Target, a PadR family transcriptional regulator from Bacillota: MAKLSPYETGELTDSIFFTLLVLTEPIHGYLIMQKVAEITDNNIIIGPATMYTTLGKMVSVGWIEDKEIDNSKKEYHITPKGMEVLEKNLKLRQFLLDVAKKFIGGGSDE

Starting nanobody, numbered sequentially along the chain: EVQLLESGGGEVQPGGSLRLSCAASGFTYRILGMSWYRQAPGKQREWVSTIFIDGDAFYAESVKGRFTISRDNAKNTLYLQMSSLRAEDTAVYYCATVPFDGGLPLGPGFRTYWGQGTLVTVKP

Modelled complex:
């Protein structure tokens, strides 16, 4: 029944989460794909079409802003609203990890 | 070459409705989506709405709930259904492609293409 998108709920997919995360520093659009792959040890690979639709959607909801730098390049950077979304998602991810640990290894009282 | 041709503009009373169309042709590159922008006399062009290739639609706060963007992929046509029109909606409306800009390394095939515009006048 939950038909809401990540842009409505703030419950981010990994691709959206890591894209937003790397944008805590200003970065050009074409470097974002490389940075996400690097920091995730290639576990998250974002293709160009997906990456740029994600950027456009984030701009549309006000999570990031863009600025033209050299007449033909855009730099993207997280906004305060985007930072709130990122922090909320980080707390959710920590909570989910804590739950999983109770069921797998942490429940044995190591 | 990419060509975008808007139609459907005209004069309308406050509270009225119009449906804008944008016929698109000449694509030799994938696009990420299509947008509507508008420009009132003496003002900067402002974003109105975007629909992405996956069907997700986004709206400027000033038009949310009154405008609906849609696309007929079979006809390569973008639509903007406008309702509850107000005097401040008076502008020339442009359709545009959503580019792979922002420093894409893939070259000039990823630029914004604009239509000629269609005038919408909402009488006082």
């Amino acid at each position: 029944m939950a038909k809401l998108s990540p842009y409505e709920t703030g419950e981010l997919t990994d691709s959206i989460f890591f894209t937003l995360l790397v944008l805590t520093e200003p970065i050009h659009g074409y470097l974002i794909m490389q940075k996400v792959a690097e920091i995730t040890d290639n576990n998250i690979i974002i293709g160009p079409a997906t990456m740029y639709t994600t950027l456009g959607k984030m701009v549309s909801v006000g999570w990031i802003e863009d600025k033209e730098i050299d007449n033909s390049k855009k730099e993207y950077h997280i906004t305060p609203k985007g930072m709130e979304v990122l922090e909320k998602n980080l707390k959710l991810r920590q909570f989910l990890l804590d739950v999983a640990k109770k069921f797998i290894g942490g429940g044995s009282d190591e | 070459e990419v060509q975008l041709l808007e139609s459907g503009g005209g004069e309308v009373q406050p509270g009225g409705s119009l449906r804008l169309s944008c016929a698109a042709s000449g694509f030799t590159y994938r696009i990420l989506g299509m947008s509507w922008y508008r420009q009132a006399p003496g003002k900067q062009r402002e974003w109105v709405s975007t629909i992405f290739i996956d069907g997700d639609a986004f709206y400027a706060e000033s038009v949310k709930g009154r405008f609906t963007i849609s696309r007929d992929n079979a006809k390569n046509t973008l639509y903007l259904q406008m309702s509850s029109l107000r005097a401040e909606d008076t502008a020339v409306y442009y359709c545009a492609t959503v580019p792979f800009d922002g420093g894409l390394p893939l070259g000039p095939g990823f630029r914004t293409y604009w239509g000629q515009g269609t005038l919408v006048t909402v009488k006082p």

Every structure and outcome here came from a model's prediction, not from an experiment.

## Candidate 1: D54Q

Predicted affinity with D54Q declined sharply from the starting design, which remained the parent sequence. In the binder's CDR2, D54 had formed a salt bridge with target K57, and with glutamine there the nanobody could not be placed reliably. Losing the negative charge opposite the lysine was a likely cause.

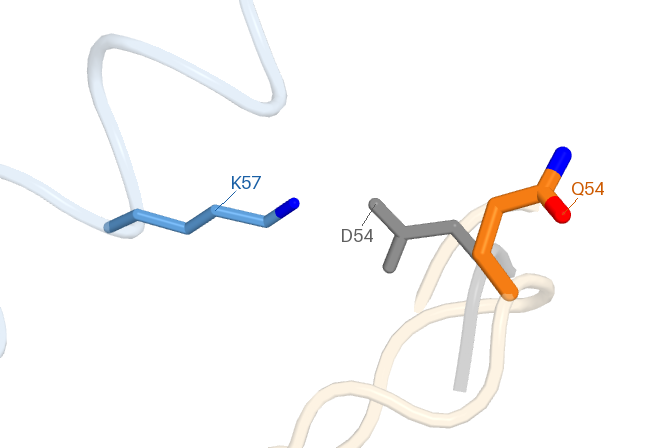
D54Q overlaid on the parent's pose near target K57, with the old side chain gray, the new one orange and target residues blue. Throughout, dashed lines are the polar contacts of just the one model drawn; the description keeps to bonds found in a majority of the models.

## Candidate 2: P105K

P105K in the binder's CDR3 weakened predicted binding. The proline had no consistent contact with the target, and the lysine variant had no dependable pose, so contacts did not explain the loss. Proline restricts the backbone and may have helped shape the loop.

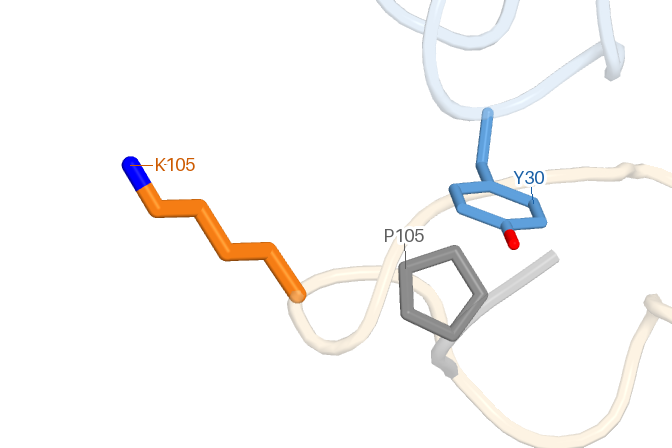
P105K overlaid on the parent's pose, with target Y30.

## Candidate 3: V98T

When V98T was introduced in CDR3, the computed verdict was a large improvement. Valine had made no lasting contact, whereas threonine came with a shifted pose and a hydrogen bond from its backbone to target Y52. Since that bond used the backbone, the similarly sized but more polar side chain probably helped indirectly, through loop conformation. This candidate became the parent sequence.

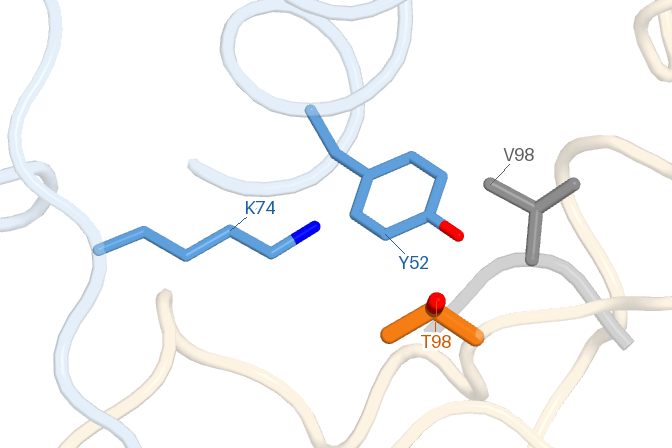
V98T with target Y52 and K74.

## Candidate 4: F58Q

Modelled affinity with F58Q fell far below that of the parent sequence. This CDR2 phenylalanine had rested against target Y7, K57, S60 and V61, and no convincing pose emerged with glutamine. A flexible, polar amide was presumably a poor substitute for a broad hydrophobic ring on that patch.

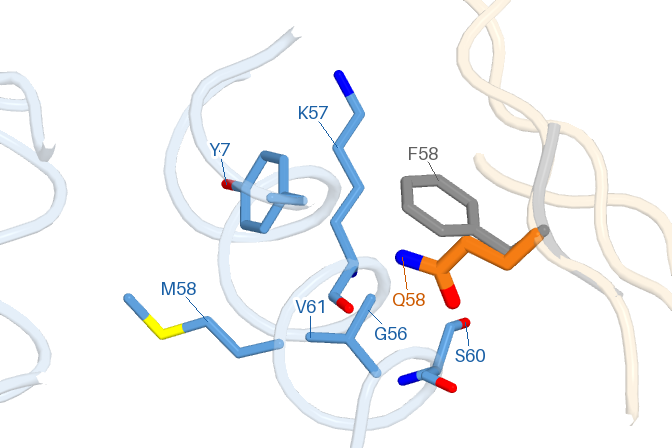
F58Q overlaid on the parent's pose, with target residues including Y7, K57, S60 and V61.

## Candidate 5: L32W

L32W in CDR1 greatly weakened predicted binding. Leucine had fitted against target A49 and Y52, while the tryptophan variant's placement was uncertain. Both residues are hydrophobic, so the bulk of the indole was the more plausible problem.

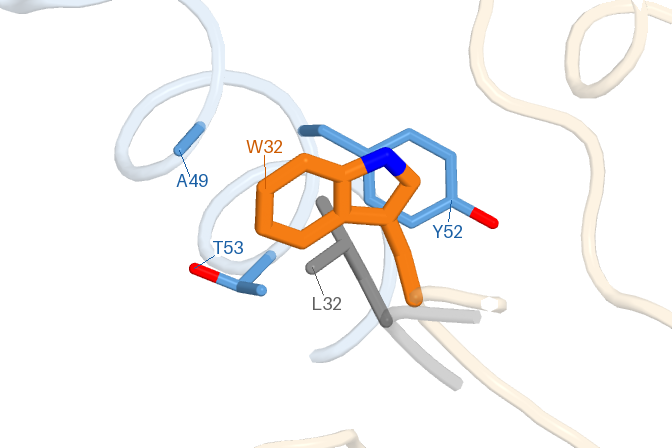
L32W with target A49, Y52 and T53.

## Candidate 6: D54W

With D54W, the prediction was severe impairment. The CDR2 salt bridge to target K57 was removed, and the complex had no well-defined arrangement. Tryptophan added bulk, but the smaller glutamine had also fared badly, which pointed to the missing charge.

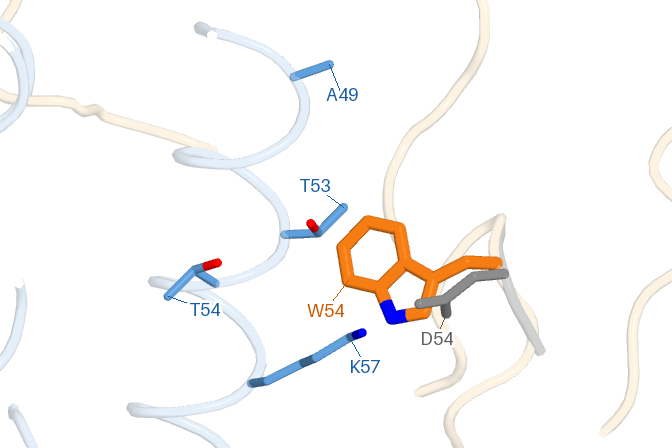
D54W overlaid on the parent's pose, with target A49, T53, T54 and K57.

## Candidate 7: G102V

Expected affinity with G102V declined from the parent sequence. The CDR3 glycine had only grazed target P48, whereas valine lay against target M51 and Y52 in a shifted pose. Those added contacts did not account for the decline. A branched side chain may have strained a turn that suited glycine.

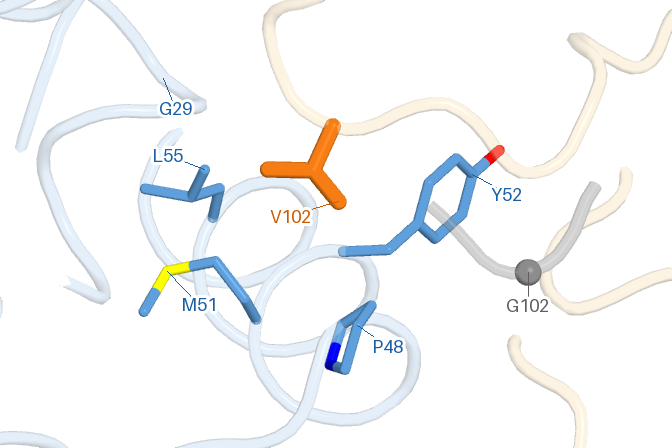
G102V with the parent overlaid on the new pose, near target P48, M51 and Y52.

## Candidate 8: F100A

F100A in CDR3 reduced modelled binding. The ring had covered target P48, A49 and Y52, and alanine kept no regular contact. Binder L106 picked up target L55, apparently too little to offset the lost hydrophobic surface.

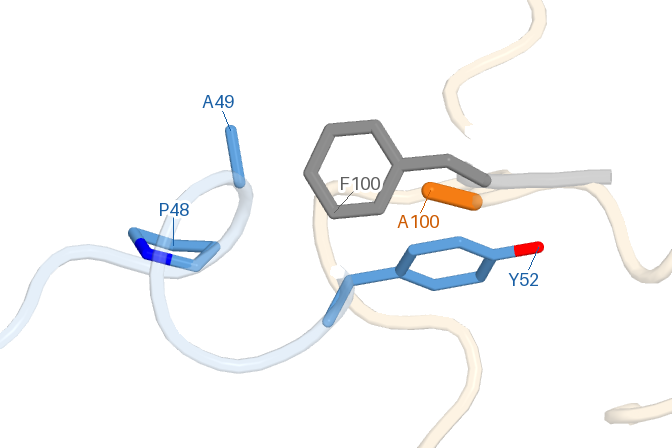
F100A with target P48, A49 and Y52.

## Candidate 9: G33N

Once G33N was introduced in CDR1, predicted binding was impaired. Glycine and asparagine both merely brushed target Y52, so the contacts offered no explanation.

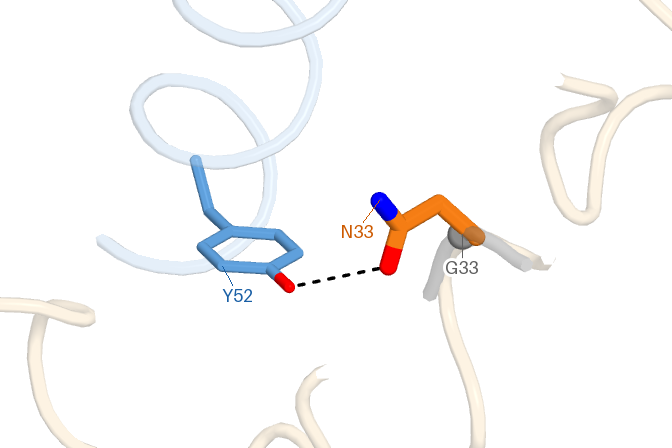
G33N with target Y52.

## Candidate 10: F52R

Computed affinity with F52R dropped steeply from the parent sequence. Binder F52, in CDR2, had lain along a target helix at T53, G56 and K57, and the arginine variant could not be positioned with confidence. A helical glycine leaves room for a flat ring to approach closely. Arginine probably lost that fit, and its charge may also have repelled target K57.

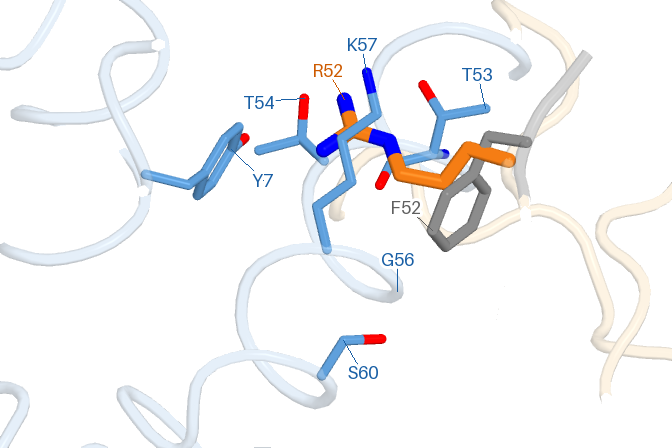
F52R overlaid on the parent's pose, with target residues including T53, G56 and K57.

## Candidate 11: D54N

D54N in the binder weakened predicted binding severely. Asparagine nearly matches aspartate in shape but cannot form its salt bridge with target K57, and again no reliable pose resulted. Alongside glutamine and tryptophan, this replacement gave the clearest indication that the charge mattered.

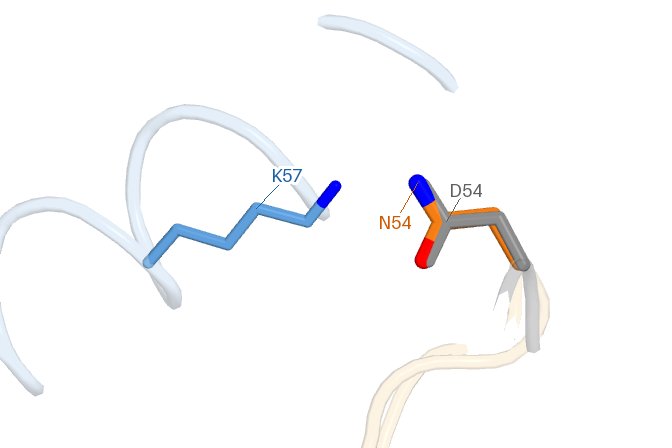
D54N overlaid on the parent's pose, with target K57.

## Candidate 12: G103S

When G103S was introduced in CDR3, the predicted verdict was improvement. Glycine had scarcely reached target P48. In a shifted pose, serine sat against target H28 and K73, hydrogen-bonded to the backbone of target G29, and made a backbone-to-backbone hydrogen bond with target Y30.

Nearby, the binder's T98 side chain and P99 backbone gained hydrogen bonds to target Y52, while binder F100 left target P48, A49 and Y52 for S72. The small hydroxyl-bearing residue seemed to anchor a different loop arrangement, so the benefit may have been spread along CDR3. This candidate, carrying V98T and G103S, became the parent sequence.

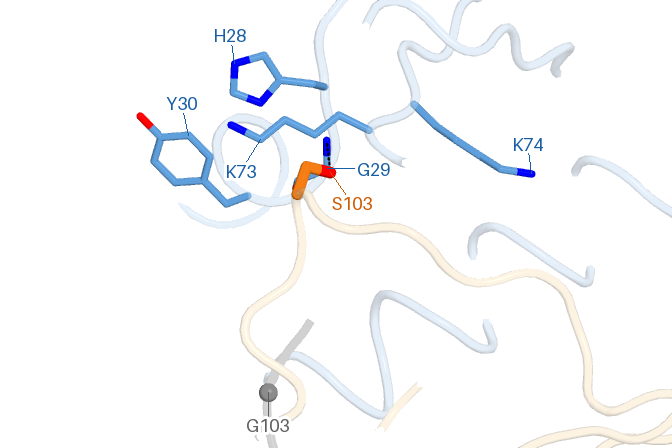
G103S with the parent overlaid on the new pose, near target H28, G29, Y30, K73 and K74.

## Candidate 13: D101Q

Predicted affinity with D101Q fell below that of the new parent sequence. The CDR3 aspartate had leaned on target K74 and Y76, hydrogen-bonding to the lysine's backbone and to the tyrosine. Glutamine held no stable contact.

The pose moved, binder F100 returned to target P48 and A49, and the newly gained bonds from binder T98 and P99 to target Y52 disappeared. The short carboxylate had probably helped hold the rearranged loop in place.

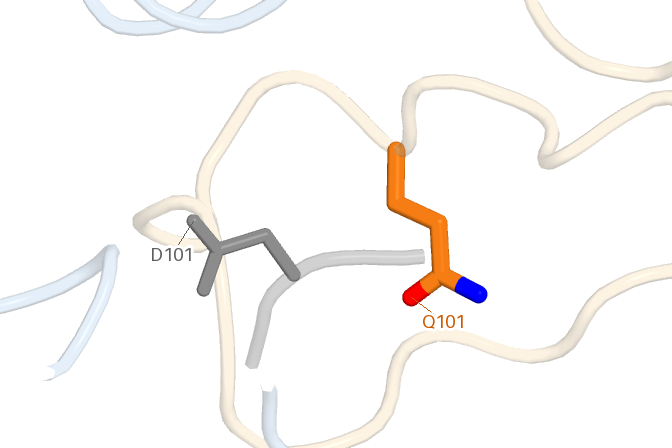
D101Q with the parent overlaid on the new pose and no target residue close enough to draw.

## Candidate 14: F58T

F58T in CDR2 sharply weakened computed binding. Threonine touched and hydrogen-bonded to target S60 but gave up the ring's contacts with target Y7, K57 and V61. Target Y52 also lost its hydrogen bond with the binder's T98 side chain and its contact with binder F110. As with glutamine, a polar group appeared unable to make up for aromatic coverage.

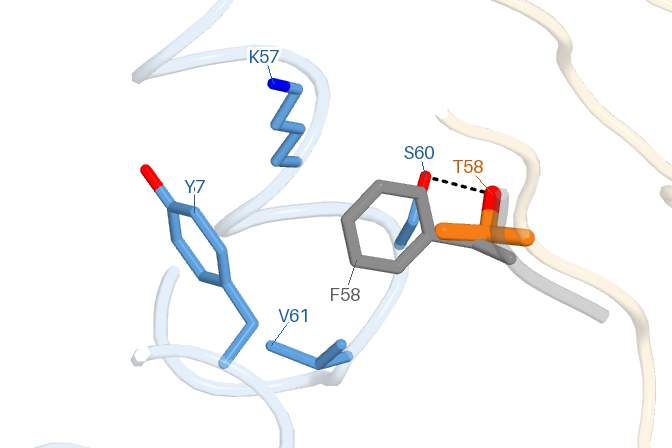
F58T with target Y7, K57, S60 and V61.

## Candidate 15: T98L

With T98L in CDR3, the prediction was essentially no change, and the parent sequence kept threonine. Leucine retained the packing and backbone hydrogen bond to target Y52 but lacked the hydroxyl bond. Binder L32 gained target T53, while binder F110 lost target Y52.

The hydroxyl therefore seemed dispensable, at least with G103S present. Threonine and leucine shared the backbone bond, which valine had lacked in the starting design.

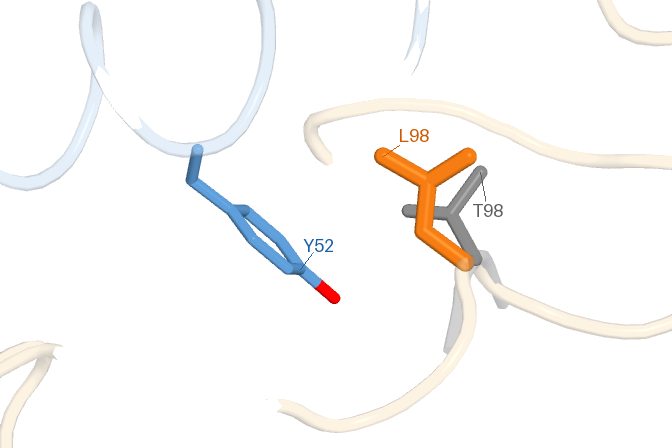
T98L with target Y52.

## Candidate 16: P105I

Modelled affinity with P105I declined from the parent sequence. By now this CDR3 proline nestled against target M33 and P48, whereas isoleucine found no steady partner. The pose shifted, and target Y52 lost its packing and side-chain bond with binder T98 and its bond with binder P99. Binder L32 reached target T53 and binder F100 regained target P48 and A49, without making up the difference. Since lysine had also hurt, proline's backbone constraint was plausibly what counted.

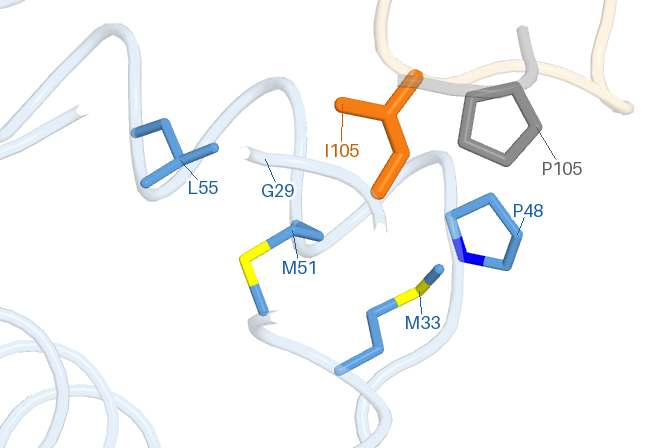
P105I with the parent overlaid on the new pose, near target M33, P48 and M51.

## Candidate 17: F52G

F52G in CDR2 greatly reduced predicted binding. Glycine removed the ring that had covered target T53, G56 and K57, leaving no trustworthy pose. This loss involved no added charge, suggesting that missing aromatic packing could explain the arginine result too.

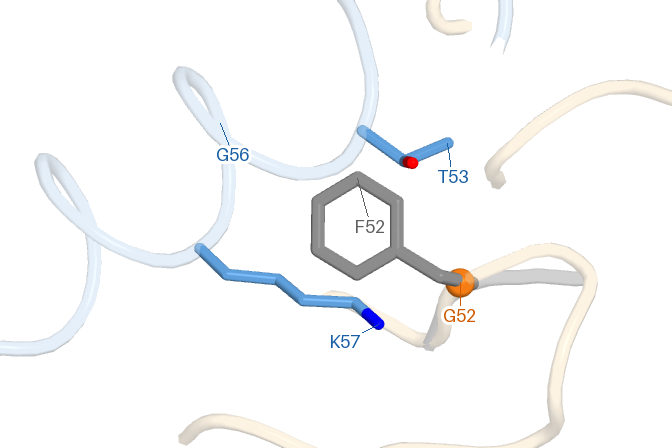
F52G overlaid on the parent's pose, with target T53, G56 and K57.

## The resulting design

The best design carried V98T and G103S: EVQLLESGGGEVQPGGSLRLSCAASGFTYRILGMSWYRQAPGKQREWVSTIFIDGDAFYAESVKGRFTISRDNAKNTLYLQMSSLRAEDTAVYYCATTPFDGSLPLGPGFRTYWGQGTLVTVKP

Its predicted binding was far better than the starting design's, with moderate confidence in the modelled interface.

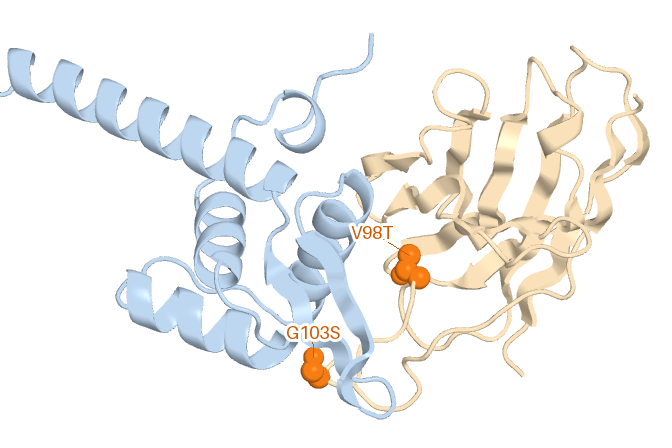
The whole final complex, with the target pale blue, the binder pale orange and the V98T and G103S side chains as orange spheres.

Against the target helix around K57, the predictions favored aromatic rings at binder positions 52 and 58 and a negative charge at 54. Binder D56 also paired with that lysine, although it was never varied. In CDR1 they favored leucine at 32, beside target A49 and Y52, and glycine at 33.

In CDR3 they favored a loop that hydrogen-bonded to target Y52 and to the target's backbone. That meant threonine or leucine at binder position 98, aspartate at 101, glycine at 102, serine at 103 and proline at 105. Phenylalanine was preferred to alanine at 100, though that comparison preceded G103S.

The replacements to avoid, according to the predictions, were chiefly those that neutralized binder D54, removed the ring at 52 or 58, or put tryptophan at 32. Enlarging the binder's glycines at 33 and 102, or replacing D101 or P105, carried smaller but clear predicted costs.